The target is large ribosomal subunit protein uL5.

Target sequence: MAARLKEIYKDQVFKSLMERFKYKNVMEAPRLEKITINMGLGEAKDNAKLLETAIEELALISGQKPVVTKAKKSISNFKVRQGMPVGAKVTLRGDNMYEFADKFFNIALPRVRDFKGVSRNAFDGRGNYSIGIKEQLIFPEINFDKVDKIKGMNIVFTTTAKTDEEAQALLEFLGMPFEK

Starting minibinder sequence: GPTVSEQLEQAKTQEEFKQLLEANIADFAELLEAFEDDDDPAGVLAAFIRGEMAEQGFENDNEFIARFLRRLQ

Folding the sequences together gives this model.
Amino acid sequence: MAARLKEIYKDQVFKSLMERFKYKNVMEAPRLEKITINMGLGEAKDNAKLLETAIEELALISGQKPVVTKAKKSISNFKVRQGMPVGAKVTLRGDNMYEFADKFFNIALPRVRDFKGVSRNAFDGRGNYSIGIKEQLIFPEINFDKVDKIKGMNIVFTTTAKTDEEAQALLEFLGMPFEK
Amino acid sequence: GPTVSEQLEQAKTQEEFKQLLEANIADFAELLEAFEDDDDPAGVLAAFIRGEMAEQGFENDNEFIARFLRRLQ
């Protein structure tokens, strides 16, 4: 079974991008390459229990086992020691990537309090989009009663687009709910 | 004096927190180097910053964080 958004990209979005940007070569049309999700521990970075819970929650949200992110050198101004866990990360590609994007655009984001769309100004100048989520609770897989702590998330949509304009069109056609 | 981490913990408003980020760009650039083995060091740093913001109950400001990270790179 192919992911819904993967089929929509092939059947509709690709053509819309070719028409809008007048690409001469089919390889020029931007694609979603990967989604990277990071959960940071904040002040709880020394708490092994919170790390374990973050890994479990991120696995539920993404459908993929996370890896621990660690500092490779000590930075005393931030109380970070070499080898210290600072968070958990997943990198989603292929069907998992499209399934997450579908859930994120259509289920999770609408749960954000007073949601009015995501910013158009969070592109990096290279066709990649970054968005922060204050609370992991917006994801349906997270059981409110079992949450030990609210954990912030950073989600990066990496695309093959060469410009932010093309990346924005790609994400918008895939259903990302940008502010008006 | 207090570490950047201690100053961030003591920020009482979101605007004070953001001012601390901007005032300490060089320190955050050094912290970013601690994640340079990752295929997305900026994303790790962003999650670190958002973890601090969540701890203190501050709202997300995706435009600010995106601009801040671009200044580090």

All structures and outcomes here are computed predictions, and none comes from an assay.

The first candidate is S5N/D37S/F48R. Binder Ser5 makes a backbone hydrogen bond with target Asn77, Asp37 forms a salt bridge with target Lys72, and Phe48 rests against target Phe78 and Val80. Computationally, this binder compares unfavorably with the starting design. The hydrogen bond and salt bridge disappear, and Arg48 only grazes the nonpolar patch. A charge probably suits that patch poorly, though any of the substitutions could contribute.

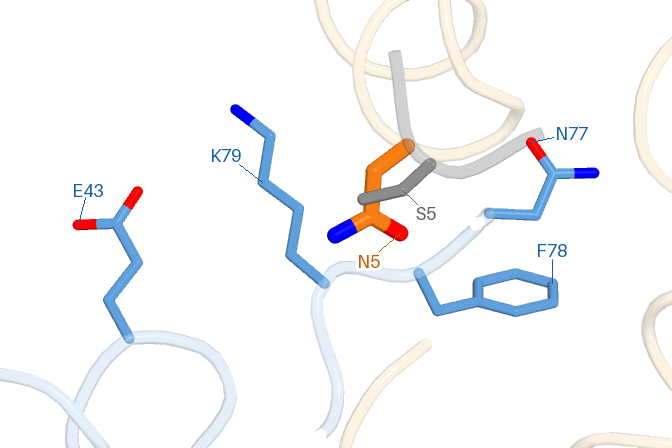
S5N beside target Asn77, Phe78 and Lys79, with the old side chain gray, the new one orange and target residues blue. Throughout, dashed lines are the polar contacts of just the one model drawn; the description keeps to bonds found in a majority of the models.

V4F/N62M/R70N changes both ends of the binder. Val4 contacts target Asn77 and Phe78, while Asn62 and Arg70 hydrogen-bond to the target backbone at Gly132 and Phe123, respectively. This candidate is a far weaker predicted hit than the start. No reliable bound arrangement emerges, so contacts cannot explain the loss.

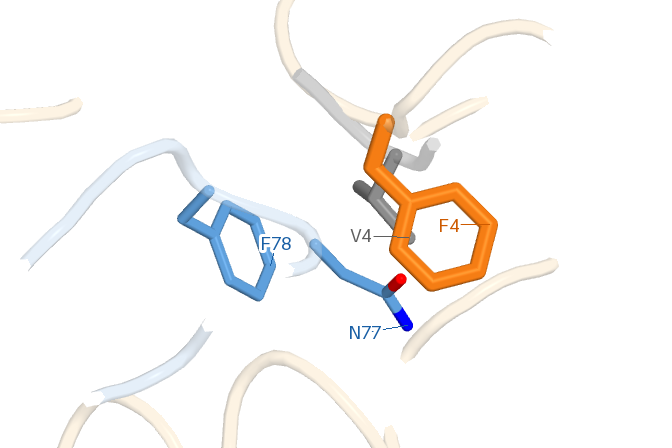
V4F with target Asn77 and Phe78.

R50N shortens a side chain in binder helix 3 that lies against target Gly132 and hydrogen-bonds to target Asn154. Versus the start, it is predicted to be an equally good binder, and it is not kept. Asn50 retains the bond to Asn154, which may make arginine's length and charge dispensable.

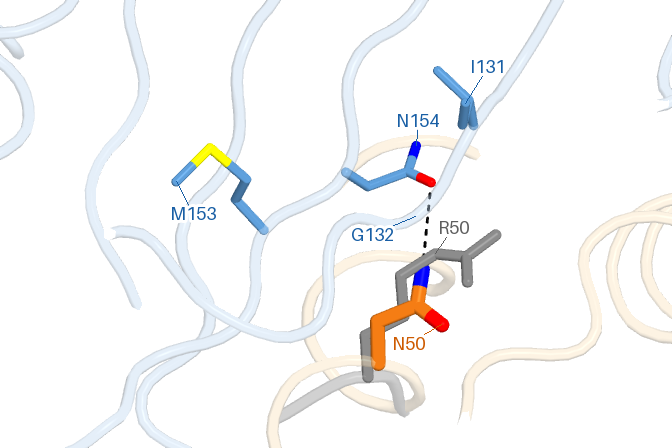
R50N near target Gly132, Met153 and Asn154.

In E6D/E9K/N60P, both replaced glutamates of binder helix 1 pair with target Lys79, and loop residue Asn60 hydrogen-bonds to the backbone of target Gly132. Against the start, the variant wins on predicted affinity and becomes the best design so far. Asp6 keeps the salt bridge, Lys9 just reaches target Glu43, and Pro60 lies against target Gly132 and Lys134. Charge matching or a stiffer loop could help, but their effects are not separated.

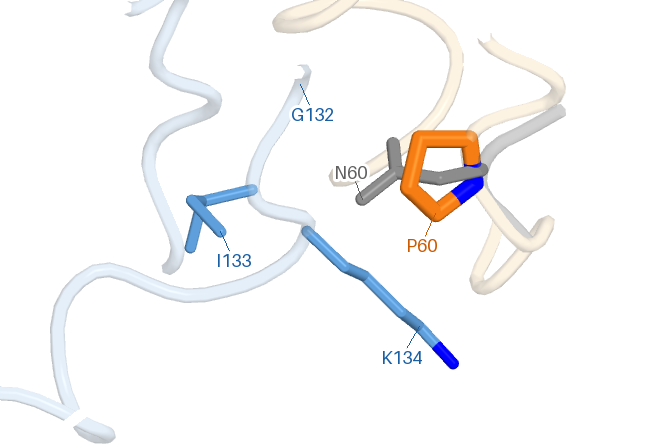
N60P beside target Gly132, Ile133 and Lys134.

S5V/E30W/L31A alters binder residues around one target loop. Ser5 bonds to the backbone of target Asn77, Glu30 touches target Ile75, and Leu31 touches both Ile75 and Phe78. The modelled consequence is weakened binding relative to the best design so far. Val5 loses the backbone bond, Trp30 only brushes the loop, and Ala31 keeps Phe78 alone. A looser hold around Ile75 is one plausible cause.

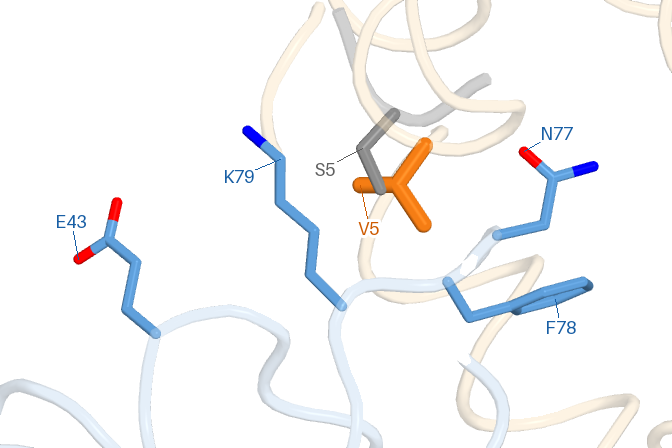
S5V with target Asn77, Phe78 and Lys79.

D6R reverses the charge of the binder residue paired with target Lys79. Computationally, it binds less favorably than the best design so far. Arg6 finds no lasting partner. Since both glutamate and aspartate form the salt bridge, negative charge seems to matter more here than length.

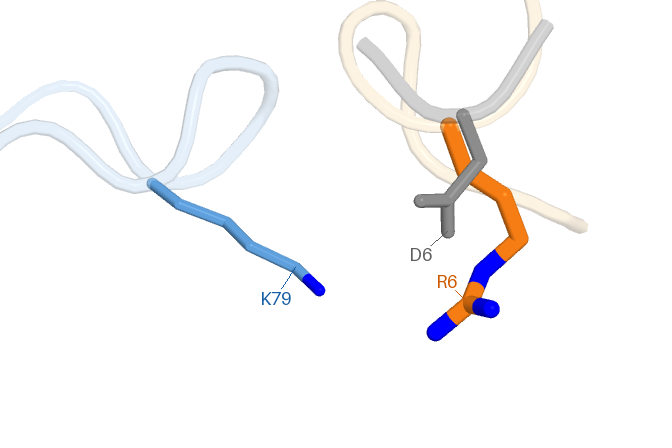
D6R and target Lys79.

E55D/N62F/E63D spans binder helices 3 and 4. Glu55 pairs with target Lys149, Asn62 bonds to the backbone of target Gly132, and Glu63 hydrogen-bonds to target Ser119 and Asn121. The candidate is a weaker predicted hit than the best design so far. Asp55 keeps its salt bridge but sits near the like charge of target Glu43. Phe62 and Asp63 lose their predecessors' hydrogen bonds, which may loosen helix 4.

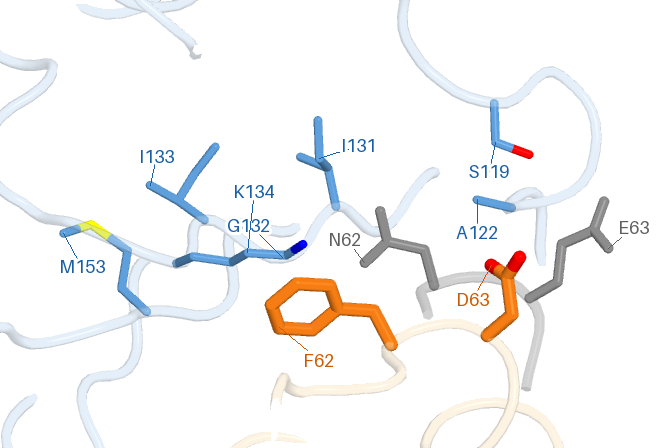
N62F/E63D near target Ser119, Ile131, Gly132 and Ile133.

Next is D38N/A47G/N62D. Binder loop residue Asp38 pairs with target Lys89, Ala47 in helix 3 touches target Asn38, and Asn62 contacts target Ile131 and Gly132. Versus the best design so far, this is predicted to be the stronger binder, and all three substitutions carry forward. Binder Asn38 now meets target Thr69, and Asp62 keeps the old contacts. Gly47 gains a backbone hydrogen bond with target Gly40, as does binder Gly43 with target Asn38. Losing a methyl group may let the helix approach that strand, though no substitution is tested alone.

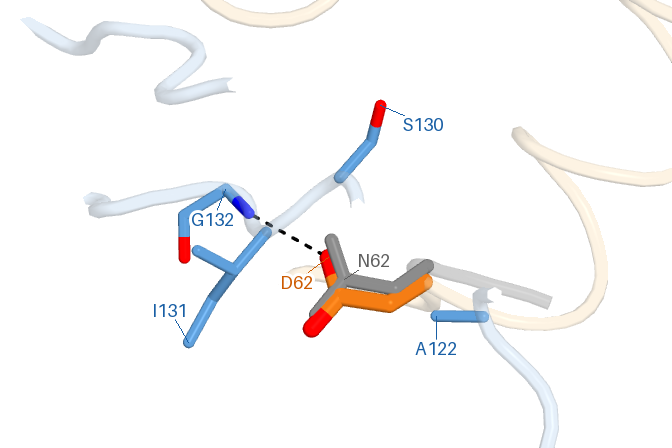
N62D beside target Ser130, Ile131 and Gly132.

E55R replaces a binder glutamate that pairs with target Lys149 but lies close to target Glu43. It ties with the best design so far on predicted affinity and is not kept. Arg55 only skims target Gly40 through Glu43. Losing an attraction and a repulsion together may roughly cancel.

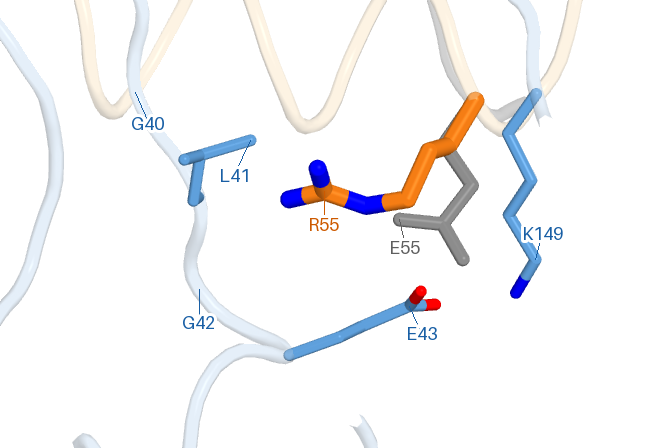
E55R with target Gly40 through Glu43 and Lys149.

A34S/A54F/A66F enlarges three binder alanines. Ala34 bonds to the backbone of target Lys72 and touches Lys73 and Ile75, Ala54 meets target Lys134, and Ala66 meets target Ala122. The computed consequence is greatly weakened binding relative to the best design so far. All three new residues add contacts, with Phe66 reaching target Phe123, Asp124, Asn128 and Ser130. However, binder Gly43 and Gly47 lose their backbone bonds, so the extra bulk may displace helix 3.

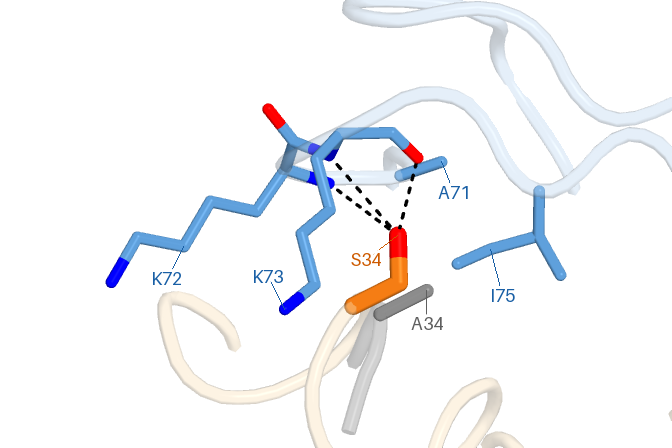
A34S beside target Lys72, Lys73 and Ile75.

A34E/F35R/D40S changes the end of binder helix 2 and the following loop. Ala34 sits against the target's Lys72 loop, Phe35 covers target Ala71 and Val86, and Asp40 lightly touches target Lys89. Computationally, binding is far less favorable than for the best design so far. The binder cannot be placed with confidence. Charged side chains at two nonpolar packing sites are a possible cause, but there are no contacts to confirm it.

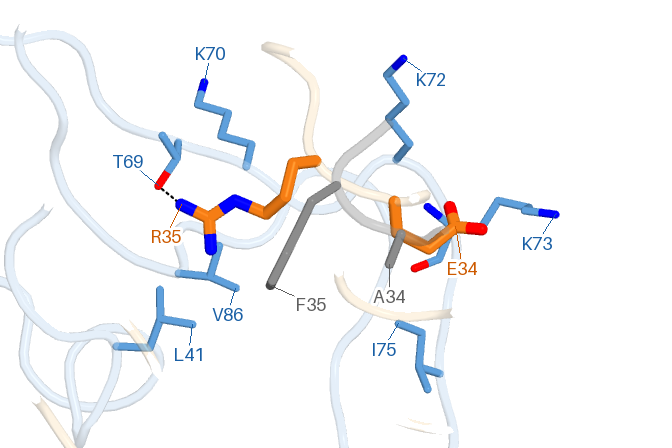
A34E/F35R with target Lys72, Lys73, Ile75 and Val86.

In A46V/P60V/D62N, binder Ala46 starts against target Asn154, Pro60 against target Gly132, and Asp62 against target Ile131 and Gly132. This is a much weaker predicted hit than the best design so far. The new residues keep the same partners, but binder Gly43 and Gly57 lose hydrogen bonds to target Asn38 and Lys134. Crowding at 46, a looser loop or the lost charge could each contribute.

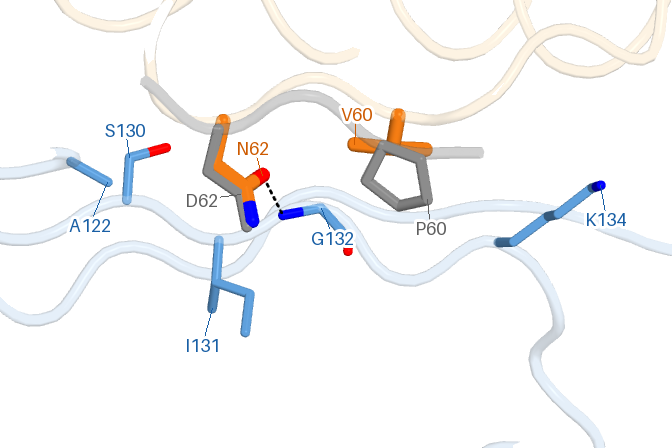
P60V/D62N near target Ile131, Gly132 and Lys134.

N38D/G47A/R50Y restores two starting residues and adds a tyrosine. Binder Asn38 touches target Thr69, Gly47 bonds to target Gly40, and Arg50 contacts target Gly132, Met153 and Asn154. The variant is expected to bind about as well as the best design so far and is not adopted. Asp38 regains target Lys89, Ala47 regains target Asn38, and Tyr50 keeps only Gly132. The restored contacts may offset the lost hydrogen bonds. The tie also hints that the retained Asp62 contributed to the earlier gain, although R50Y clouds that comparison.

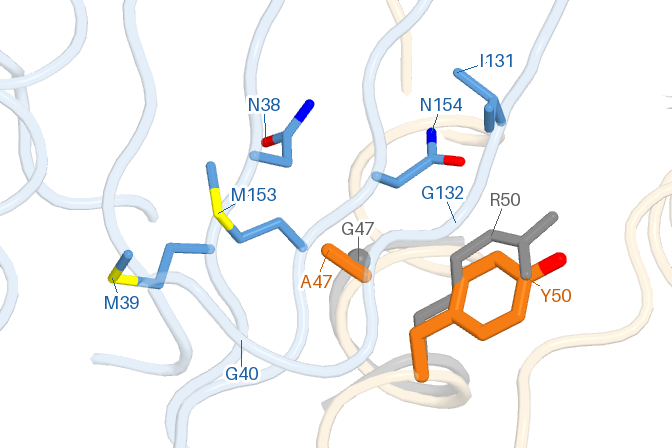
G47A/R50Y with target Asn38, Gly40, Gly132 and Asn154.

A66V enlarges the residue of binder helix 4 that touches target Ala122. Against the best design so far, it wins on predicted affinity and is carried forward. Val66 keeps Ala122 and also reaches target Asp124. The gain belongs to this substitution alone, and it probably comes from filling a small space. Phenylalanine may have been too large, but it was tried only with other changes.

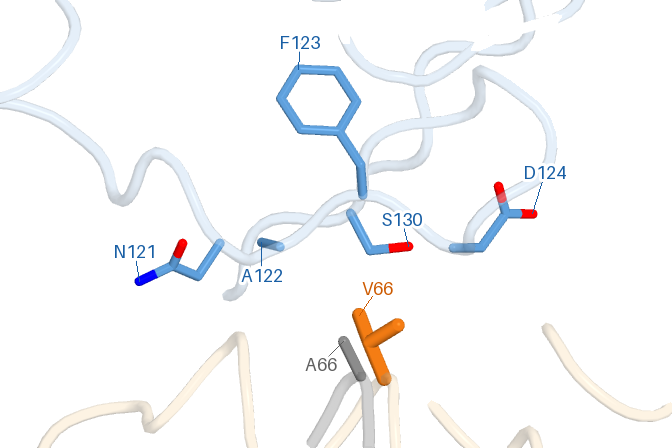
A66V beside target Ala122, Phe123 and Asp124.

T3P alters a residue near the binder's N terminus that leans on target Asn77. The predicted consequence is preserved binding, and the best design so far stands. Pro3 makes the same contact, suggesting that the threonine hydroxyl adds little.

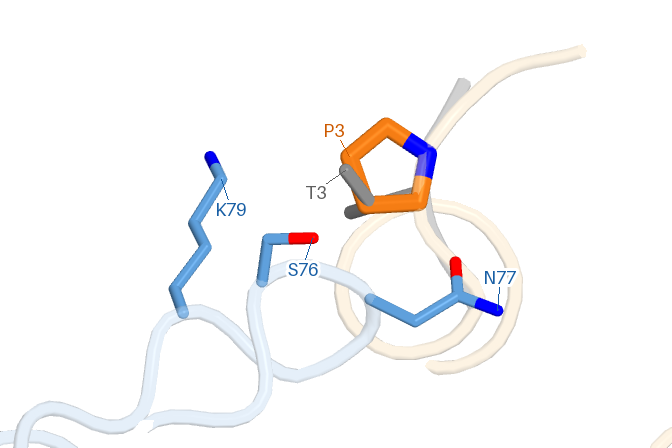
T3P with target Ser76, Asn77 and Lys79.

V4I/L31F/E55K involves three binder helices. Val4 hydrogen-bonds to target Asn77, Leu31 touches target Phe78, and Glu55 pairs with target Lys149. Computationally, the candidate binds less favorably than the best design so far. Phe31 adds target Ile75 and Lys55 pairs with target Glu43, but Ile4 keeps only part of the bonding to Asn77, and binder Ser5 loses both Asn77 and Phe78. As arginine was tolerated at 55, disturbance by the larger residues at 4 or 31 seems the likelier cause.

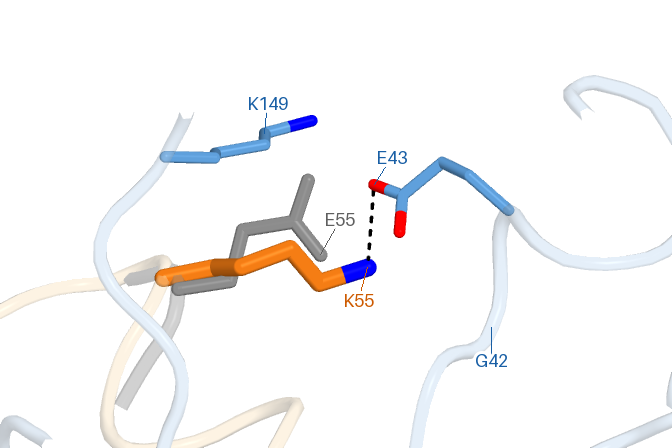
E55K near target Gly42, Glu43 and Lys149.

In T3P/R50N/G51Q, binder Thr3 touches target Asn77, Arg50 contacts target Gly132, Met153 and Asn154, and Gly51 is just within reach of target Gly40 and Gly152. The predicted hit is comparable to the best design so far and is not kept. Pro3 retains its contact, Asn50 hydrogen-bonds to Met153 and Asn154, and Gln51 bonds to the target backbone at Ile150 and Gly152. Binder Gly47 loses its bond to Gly40, perhaps cancelling those gains.

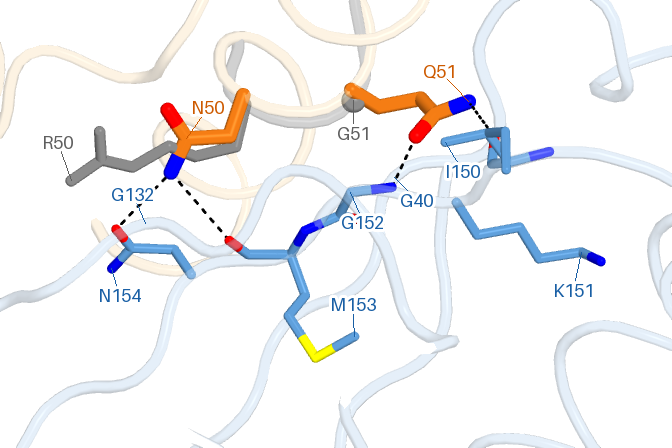
R50N/G51Q with target Gly40 and Ile150 through Asn154.

The best design overall carries E6D/E9K/D38N/A47G/N60P/N62D/A66V and is predicted to bind far better than the start.

Final sequence: GPTVSDQLKQAKTQEEFKQLLEANIADFAELLEAFEDNDDPAGVLAGFIRGEMAEQGFEPDDEFIVRFLRRLQ

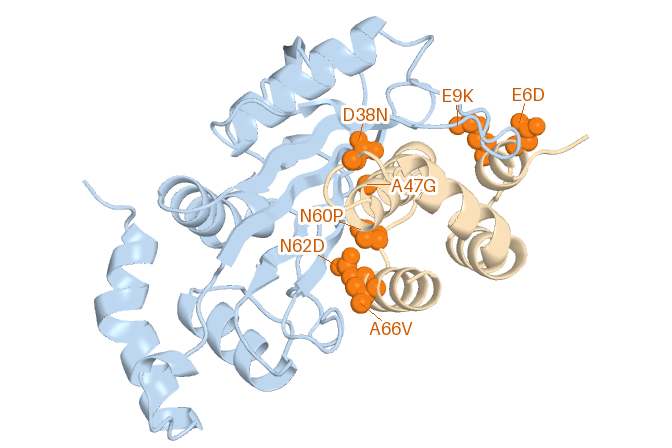
The whole final complex, with the target pale blue, the binder pale orange and side chains that differ from the start as orange spheres.

Around the target's Lys72 to Val80 loop, the predictions favor an acidic residue at binder position 6, facing target Lys79, and intact backbone bonds from binder Val4 and Ser5 to target Asn77. They also favor nonpolar packing by binder Leu31 and Phe48 on target Phe78, by a small Ala34 on target Ile75, and by Phe35 on target Ala71 and Val86. Apart from position 6, this evidence comes from combined substitutions.

Along the target's strands, the predictions favor small residues at binder positions 46 and 47, with either glycine or alanine workable at 47. Near target Gly132 they lean toward proline at 60 and a short hydrogen-bonding residue, probably aspartate, at 62. Valine at 66, against target Ala122 and Asp124, is the clearest single gain. Binder positions 3, 50 and 55 tolerate some variety.

The predictions disfavor arginine at binder position 6, combinations that put charge at 34, 35 or 48, and bulk that adds side-chain contacts at the expense of backbone hydrogen bonds.